# Fitting a minibinder to the helices of a ferritin-like protein

A helical protein surface poses a mixed chemical problem: a partner has to cover exposed hydrophobic side chains while accommodating the polar and charged groups among them. Here the target was a bacterial ferritin-like domain-containing protein, and the partner was an 87-residue minibinder. All structures and binding effects described below were computed, and none was measured experimentally.

Target sequence: MNAQKERELLVMGLEKLLRKQNKIVDDYRALAEILEGIPVGLLLDWVVIEQEAHHTLLINIIHALKQTAQKGSEHGADGVETERETVLCWVKRLRTKEQAVVAACHSLKSQACWENGEVADAFMDALVMDSEKHQRLLLAVEKAIEHIMMSRPQ

Starting binder sequence: NSFDFRRALEQQLGYQQKASTVLAKAYTQIKEQYKEVKKEYEEKKKKGEDSEEEEKQVEALEKLLKEIKKLMKQSKDAIKALKALLA

Structure prediction before any mutation:
Amino acid sequence: MNAQKERELLVMGLEKLLRKQNKIVDDYRALAEILEGIPVGLLLDWVVIEQEAHHTLLINIIHALKQTAQKGSEHGADGVETERETVLCWVKRLRTKEQAVVAACHSLKSQACWENGEVADAFMDALVMDSEKHQRLLLAVEKAIEHIMMSRPQ
Amino acid sequence: NSFDFRRALEQQLGYQQKASTVLAKAYTQIKEQYKEVKKEYEEKKKKGEDSEEEEKQVEALEKLLKEIKKLMKQSKDAIKALKALLA
Repeated sequence: MNAQKERELLVMGLEKLLRKQNKIVDDYRALAEILEGIPVGLLLDWVVIEQEAHHTLLINIIHALKQTAQKGSEHGADGVETERETVLCWVKRLRTKEQAVVAACHSLKSQACWENGEVADAFMDALVMDSEKHQRLLLAVEKAIEHIMMSRPQ
Repeated sequence: NSFDFRRALEQQLGYQQKASTVLAKAYTQIKEQYKEVKKEYEEKKKKGEDSEEEEKQVEALEKLLKEIKKLMKQSKDAIKALKALLA
């Protein structure tokens, strides 16, 4: 096994995870804006804060790893429609994207040649746990939206 | 530069404290919504009116409040752990 090649593959995998996280954060922010003023919307604000914390920590790790190698990559944008029926579709889509993050974390954990394996393991486990928390919360939010009028009758 | 664990932990503590505040605000507002829907449900039930919709709303809000309480405890535990690591 080539240690430099394994590090390069790890960095590429983490950058792919970062791009997935960026898209998720953007989607959560858009949903939180749509639900502004509705009590359930505050739960989306909470998720955004957690995603920002994960994003910051992931950037720090990638940056530290890239101190021995160089260069990152970038990505394009998504469009979003804003209707109440669309909100339920967004919540379901966000759950699917969170599941993809879990799969990426498991793949990175199994392939990683981490210099500090205990810390990396704990970090990937924390990302998986937080994603699973978000998925359970999104299911509860989905039911709340389906059965509850979140705005004034008009 | 090398990974600055102390600065990273301080950043994570800041995020968790902010998150804890927002979560508590969400709990309070959703609990008030729950109280209103539960009152409406109980009034309809006393009158013998169809309250099936209100019952489903009460159940959904109860489940949501339970999930939020779990998250609030986890957030408090995370803050305590982060403070201990920074001490």

In the starting model, binder helix 1 ran along the target from P39 to N60, crossing L42, L43, W46 and I49. Binder helix 2 also met target L43 and W46, and reached the target stretch from K133 to I148. Each round made substitutions in the best design so far. Residues belong to the binder unless identified as the target's.

## Round 1: Q33E and E67Q

Q33, in helix 1, grazed target P39 and I148, while E67, in helix 2, brushed target R136 and A140. Under Q33E and E67Q, predicted affinity fell sharply, and the starting design was retained.

The variant could not be placed on the target with confidence, so there were no contacts to interpret. A carboxylate beside hydrophobic residues may have been costly at position 33, but neither substitution was tested alone.

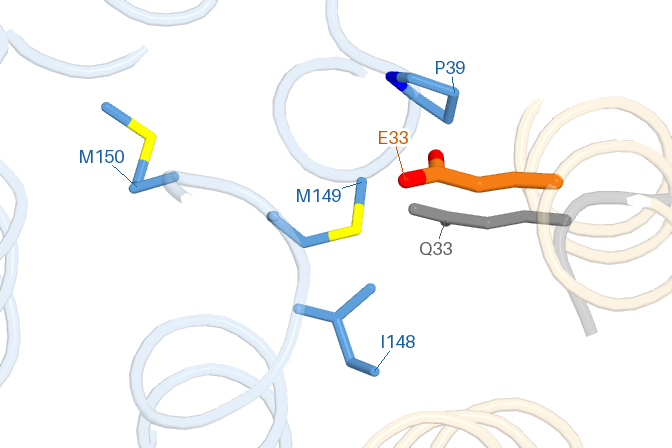
Q33E near target P39, I148, M149 and M150, with the old side chain in gray, the new one in orange and target residues in blue. In every panel, a dashed line is a polar contact in that particular model; a bond that most other predictions lack is treated as absent in the text.

## Round 2: Y15F

Y15, in helix 1, lay against target I49, E52 and A53 and hydrogen-bonded to target T56. Versus the best design so far, the Y15F variant was predicted to bind about equally well, and it was not kept.

Phenylalanine lacked the bonding hydroxyl but rested on target E52, A53 and T56. The ring probably supplied most of what this position offered.

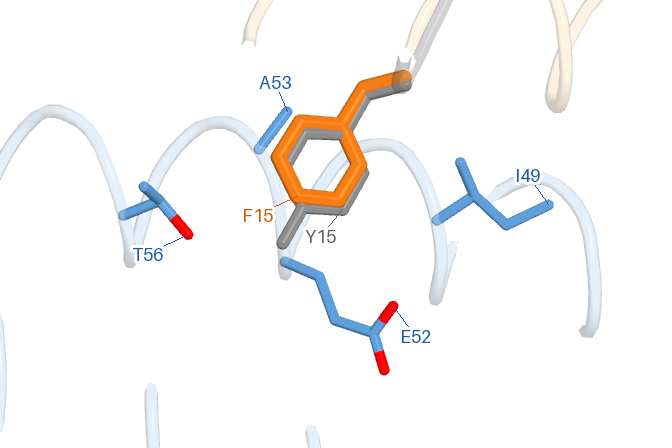
Y15F beside target I49, E52, A53 and T56.

## Round 3: I30N

I30, in helix 1, made hydrophobic contact with target P39 and L43. Given I30N, the model expected improved binding, and the variant became the best design so far.

N30 stayed against target P39 and formed hydrogen bonds to the backbone of target P39 and V40. Backbone groups near the start of a helix often lack partners, which may explain why a small amide suited this spot. Elsewhere, A60 met target K143, and A19 lost its packing against target I49.

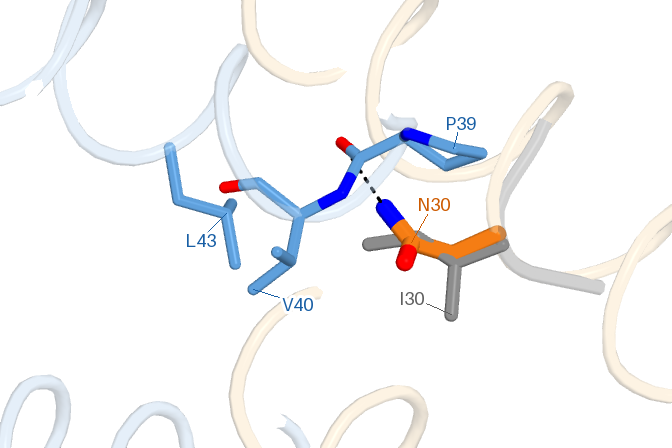
I30N with target P39, V40 and L43.

## Round 4: S2N and A8T

S2, in the N-terminal loop, had no lasting contact with the target, and A8, in helix 1, only skimmed target L57 and N60. The predicted outcome of S2N with A8T was a gain of affinity, and both were carried forward.

N2 settled against target A64, and T8 hydrogen-bonded to target N60, which alanine's methyl group could not do. Either or both may have secured this end of the binder.

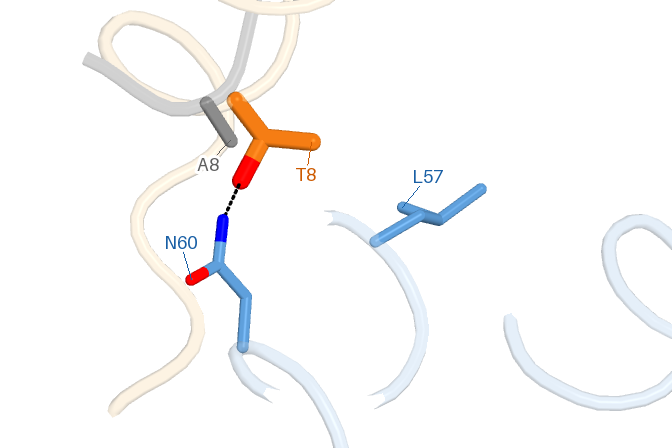
A8T beside target L57 and N60.

## Round 5: T21K and A60V

T21, in helix 1, made no consistent target contact, while A60, in helix 2, rested on target K143. Under T21K and A60V, modelled affinity held steady, and neither was kept.

K21 found no partner. V60 spread across target K143, A144 and H147, but L64 lost its packing with target A140 and V141, as did L71 with target L137. The gains and losses may have cancelled.

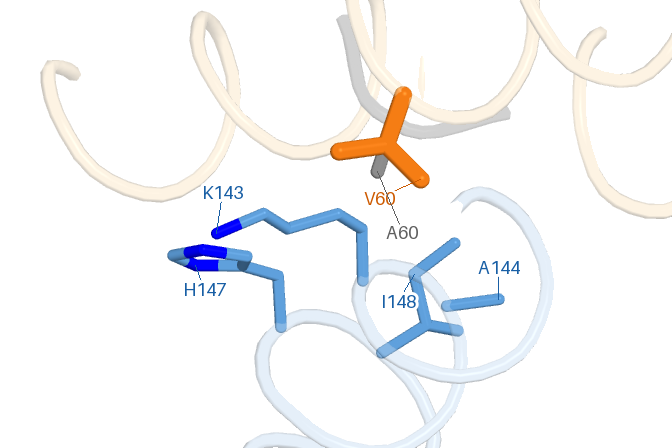
A60V with target K143, A144, H147 and I148.

## Round 6: Y15F

Y15 now lay against target I49, E52, A53 and T56, still hydrogen-bonding to the threonine. Compared with the best design so far, the Y15F variant was expected to be an equally good binder, so tyrosine stayed.

F15 kept the same packing partners, again suggesting that the hydrogen bond added little.

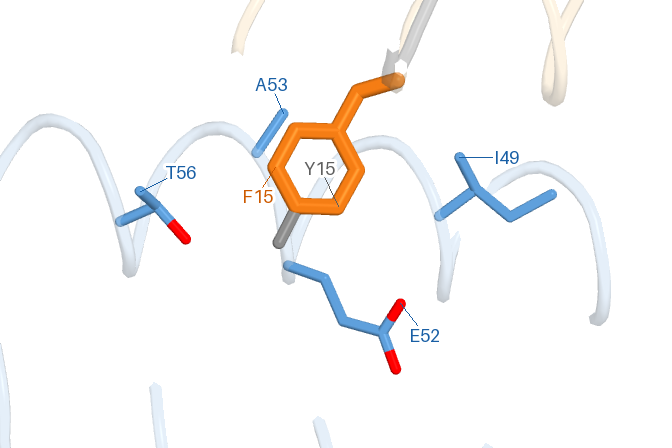
Y15F among target I49, E52, A53 and T56.

## Round 7: Q16K and Q74D

Q16, in helix 1, lightly touched target E50, and Q74, in helix 2, just reached target K133. Given Q16K and Q74D, the model expected stronger binding, and both joined the best design so far.

K16 formed a salt bridge with target E50, while D74 packed against target K133 and formed a salt bridge with it. A19 also regained target I49. Replacing neutral amides with complementary charges probably helped, although the share due to each substitution was unknown.

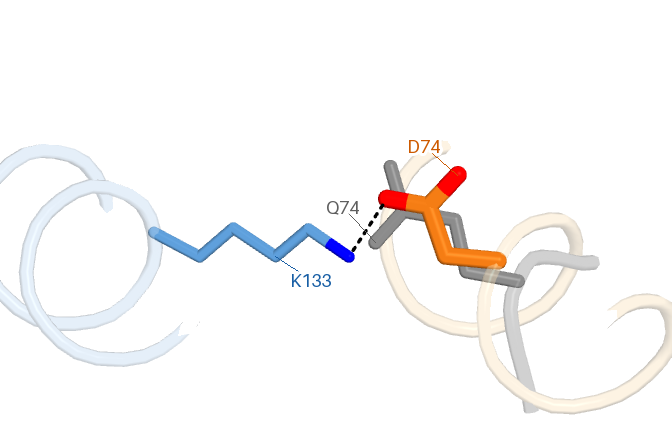
Q74D beside target K133.

## Round 8: K56G and A60L

In helix 2, K56 leaned on target H147 and A60 on target K143. For K56G with A60L, the predicted outcome was a large loss of affinity, and the pair was discarded.

G56 scarcely reached target H147, while L60 covered target K143, A144 and H147. Y15 gained packing with target I49, but E40 lost its salt bridge to target R152, Q57 its hydrogen bond to the target H147 backbone, and L61 its packing with target I148. Glycine may have loosened the helix, or leucine may have wedged it away from the target.

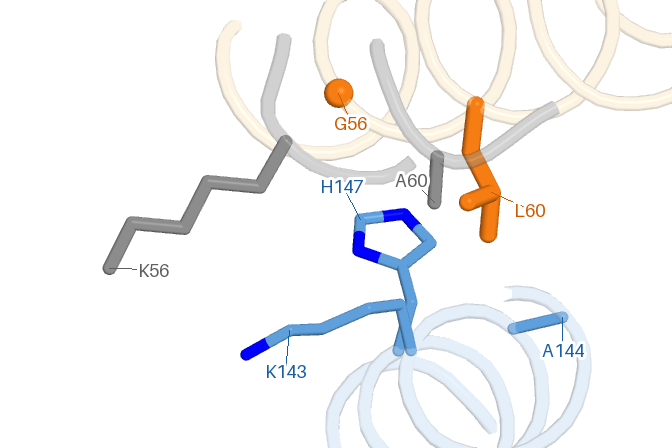
A60L and K56G with target K143, A144 and H147.

## Round 9: Q29A

Q29, in helix 1, lay across target P39 and L42. Under Q29A, computed affinity stayed about level, and glutamine was retained.

A29 still touched target P39 but no longer packed against target L42. The outer part of the glutamine therefore seemed to contribute little.

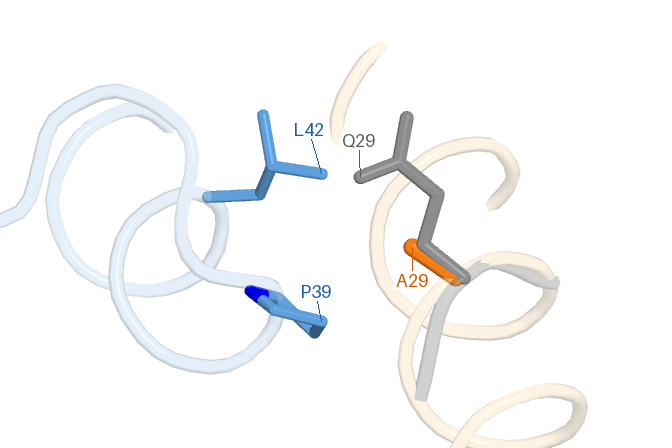
Q29A next to target P39 and L42.

## Round 10: V37L and E67M

V37, in helix 1, had only glancing contact with target R152, as did E67 with target R136 and A140. Versus the best design so far, the variant with V37L and E67M was predicted to be the weaker binder and was dropped.

L37 remained at the margin. M67 packed against target R136, L137 and A140, and Y15 gained target I49, but L64 lost target V141 and L71 lost target K133 and L137. Methionine may have displaced useful leucine packing, though its effect was not isolated.

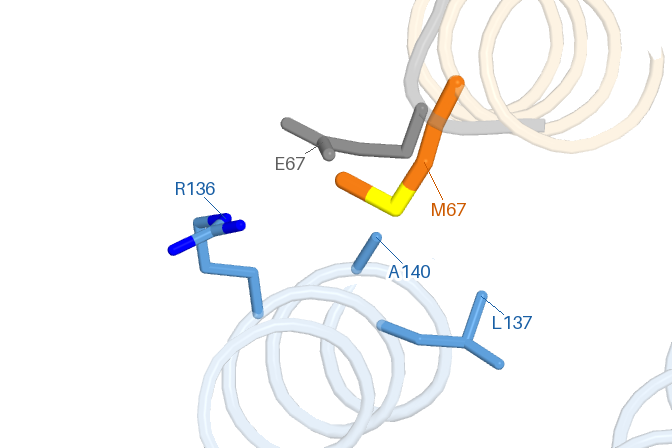
E67M with target R136, L137 and A140.

## Round 11: E53K and K66V

In helix 2, E53 touched and hydrogen-bonded to target S151, while K66 had no regular target partner. Given E53K and K66V, the model expected essentially unaltered binding, and neither was adopted.

K53 only grazed target S151, V66 stayed unengaged, and N2 lost its packing with target A64. The lost contacts appeared to matter little.

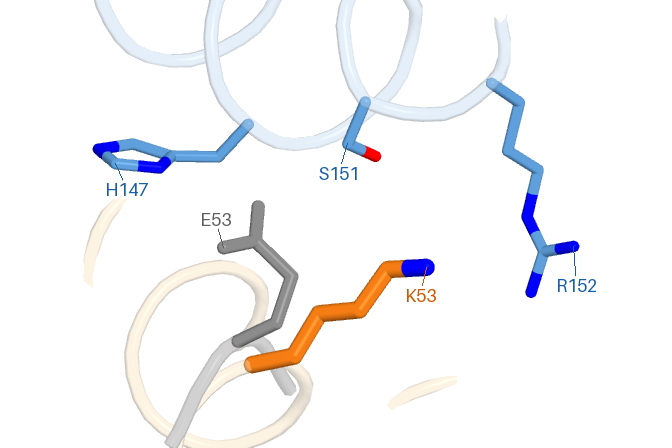
E53K near target H147, S151 and R152.

## Round 12: E53K

E53, with its hydrogen bond to target S151, was next replaced alone. The predicted outcome for E53K was no appreciable change in affinity, so glutamate remained.

K53 made no persistent target contact. A hydrogen bond at the rim competes with water, which could explain why this one was dispensable.

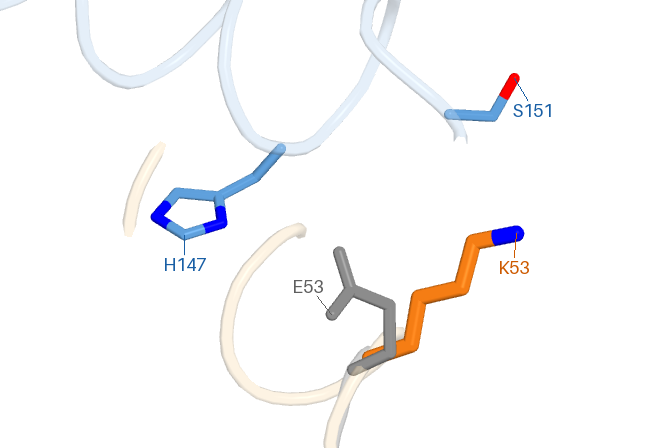
E53K with target H147 and S151.

## Round 13: A19G and L61A

A19, in helix 1, sat against target I49, and L61, in helix 2, against target I148. Under A19G and L61A, predicted affinity hardly moved, and the pair was set aside.

G19 only brushed target W46 and I49, and A61 did likewise with target I148. N2 lost target A64, and E53 lost target S151. However, Y15 picked up target I49 and Q33 picked up target I148, so other side chains may have compensated for the trimming.

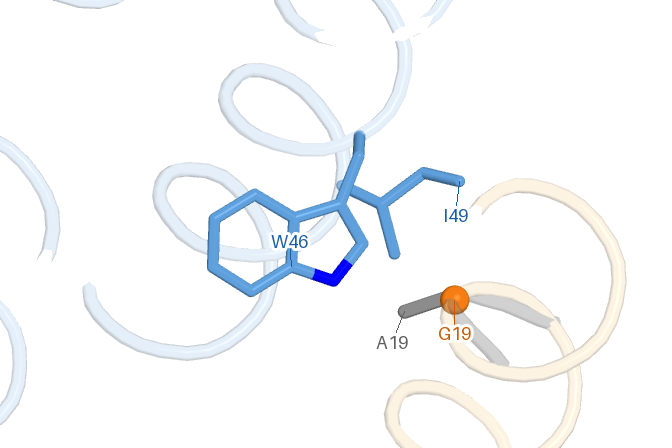
A19G beside target W46 and I49.

## Round 14: Q12E and A60E

Q12, in helix 1, lay against target A53 and hydrogen-bonded to its backbone, while A60 touched target K143. Relative to the best design so far, the variant with Q12E and A60E was expected to bind more weakly and was not kept.

E12 merely skimmed target A53 and L57, and E60 rested on target H147 without pairing with target K143. K16 gained a salt bridge to target D130, but N2 lost target A64 and L64 lost target V141. Charged glutamate cannot donate a hydrogen bond to a backbone carbonyl, making Q12E a plausible cause, although A60E could also have contributed.

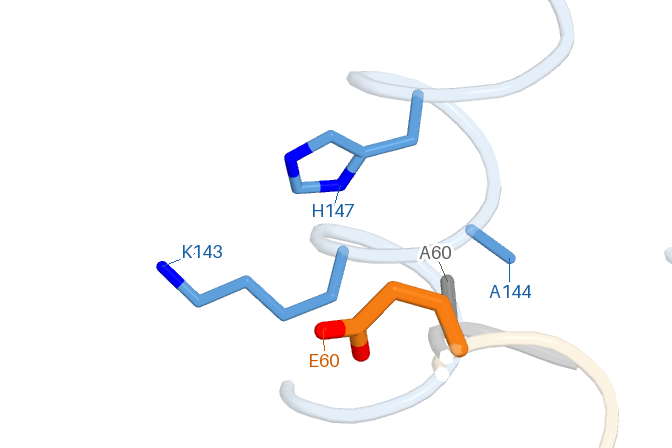
A60E with target K143, A144 and H147.

## Round 15: Y15F

At this stage Y15 covered target E52, A53 and T56 and hydrogen-bonded to the threonine. Given Y15F, the model expected much the same binding, and the design was left unchanged.

F15 preserved the ring packing. E53 lost its contacts with target S151 and D74 its packing with target K133, apparently at little cost.

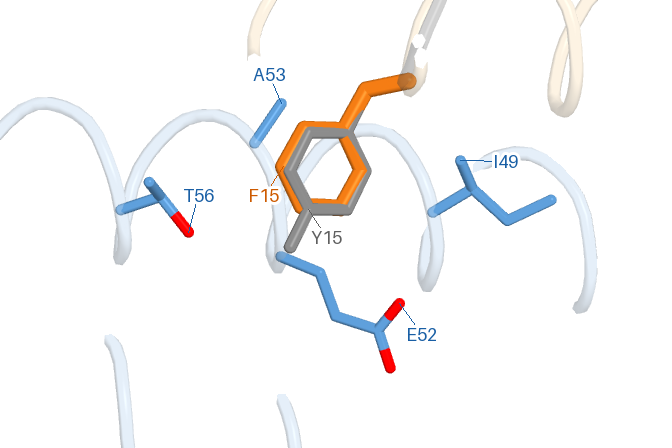
Y15F alongside target I49, E52, A53 and T56.

## Round 16: A19I

A19 presented just a methyl group to target I49, in the middle of the interface. For A19I, the predicted outcome was a large loss of affinity, and alanine stayed.

I19 touched target W46, I49 and E50, and Y15 gained target I49. Yet V22 lost target I49, F5 lost target V119, and E40 lost its salt bridge to target R152. Losses at both ends of helix 1 suggested that the bulky, branched side chain had shifted the whole helix.

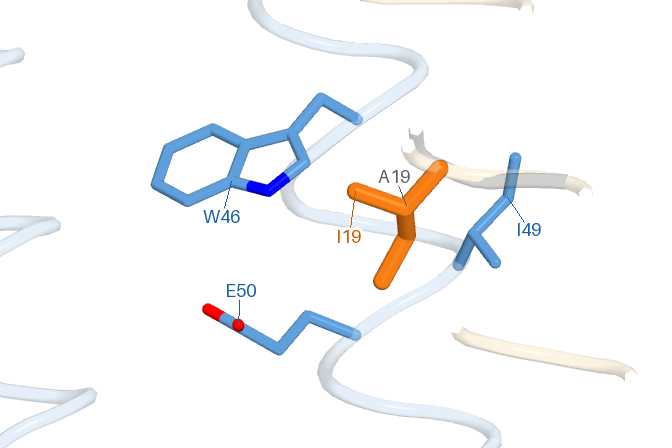
A19I among target W46, I49 and E50.

## Round 17: Y15F and K25L

Y15 lay on target E52, A53 and T56 with its hydrogen bond intact, and K25, further along helix 1, lay on target L42. Versus the best design so far, the variant with Y15F and K25L was predicted to be a comparable binder and was not adopted.

Both new residues kept the old packing partners, while E40 lost target R152 and E53 lost target S151. Lysine's hydrocarbon stem probably already provided what leucine could offer.

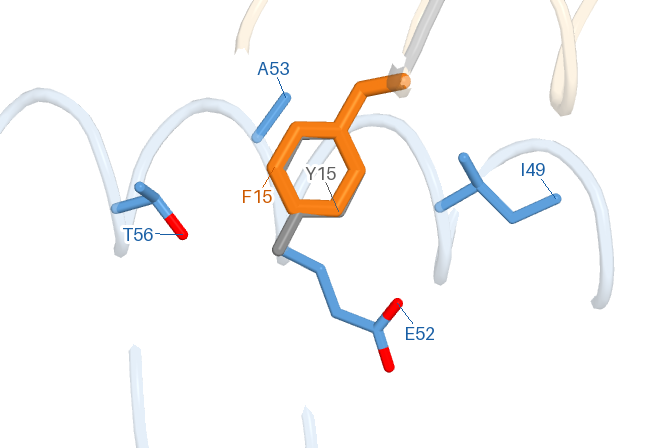
Y15F with target I49, E52, A53 and T56.

## Round 18: A60V

A60, resting on target K143, was changed to valine on its own. Under A60V, computed affinity held steady, and alanine was retained.

V60 added target A144 and H147, while E53 lost packing with target S151 and L64 with target V141. As in round 5, valine seemed to trade contacts without a net benefit.

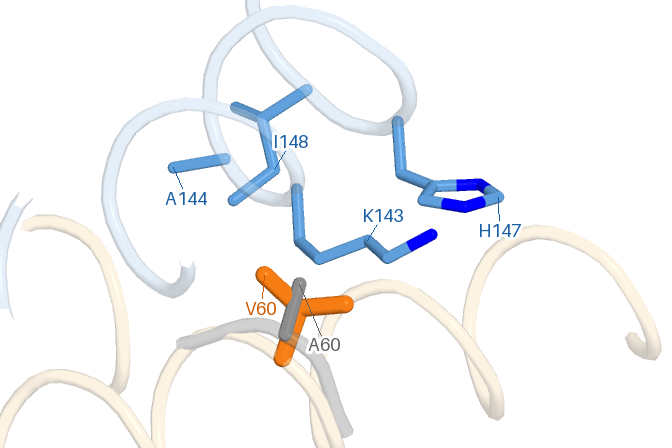
A60V beside target K143, A144, H147 and I148.

## The resulting design

The best design overall came from round 7 and carried S2N, A8T, Q16K, I30N and Q74D. It was predicted to bind far better than the starting design, with a confidently modelled interface.

Final binder sequence: NNFDFRRTLEQQLGYKQKASTVLAKAYTQNKEQYKEVKKEYEEKKKKGEDSEEEEKQVEALEKLLKEIKKLMKDSKDAIKALKALLA

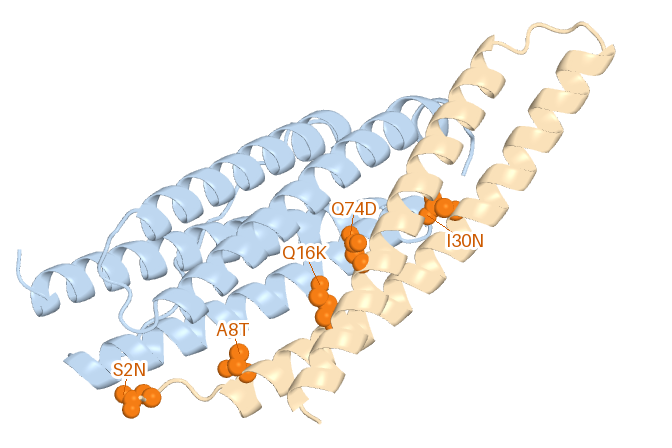
The whole final complex, with the target in pale blue, the binder in pale orange and side chains that differ from the start as orange spheres.

## What the predictions favored

The favored design covered target L42, L43, W46 and I49 with V22, L23, A26, L64, I68 and L71. These hydrophobic residues were never substituted, so their importance was inferred from contacts alone. An aromatic ring served at position 15, with or without its hydroxyl.

Around this core, the predictions favored matched polar groups. The clearest case was asparagine at position 30, bonding to the target backbone at P39. Other gains came in pairs: N2 with T8, near target A64 and N60, and K16 with D74, opposite target E50 and K133. Positions 25, 29 and 53 tolerated the changes tried.

The predictions also favored a small residue at position 19, where isoleucine was strongly penalized, and accepted alanine or valine at position 60. Paired results argued more tentatively for keeping Q12, Q33, K56 and E67. The main thing to avoid was added bulk that gained local contacts while disturbing the fit elsewhere along the helices.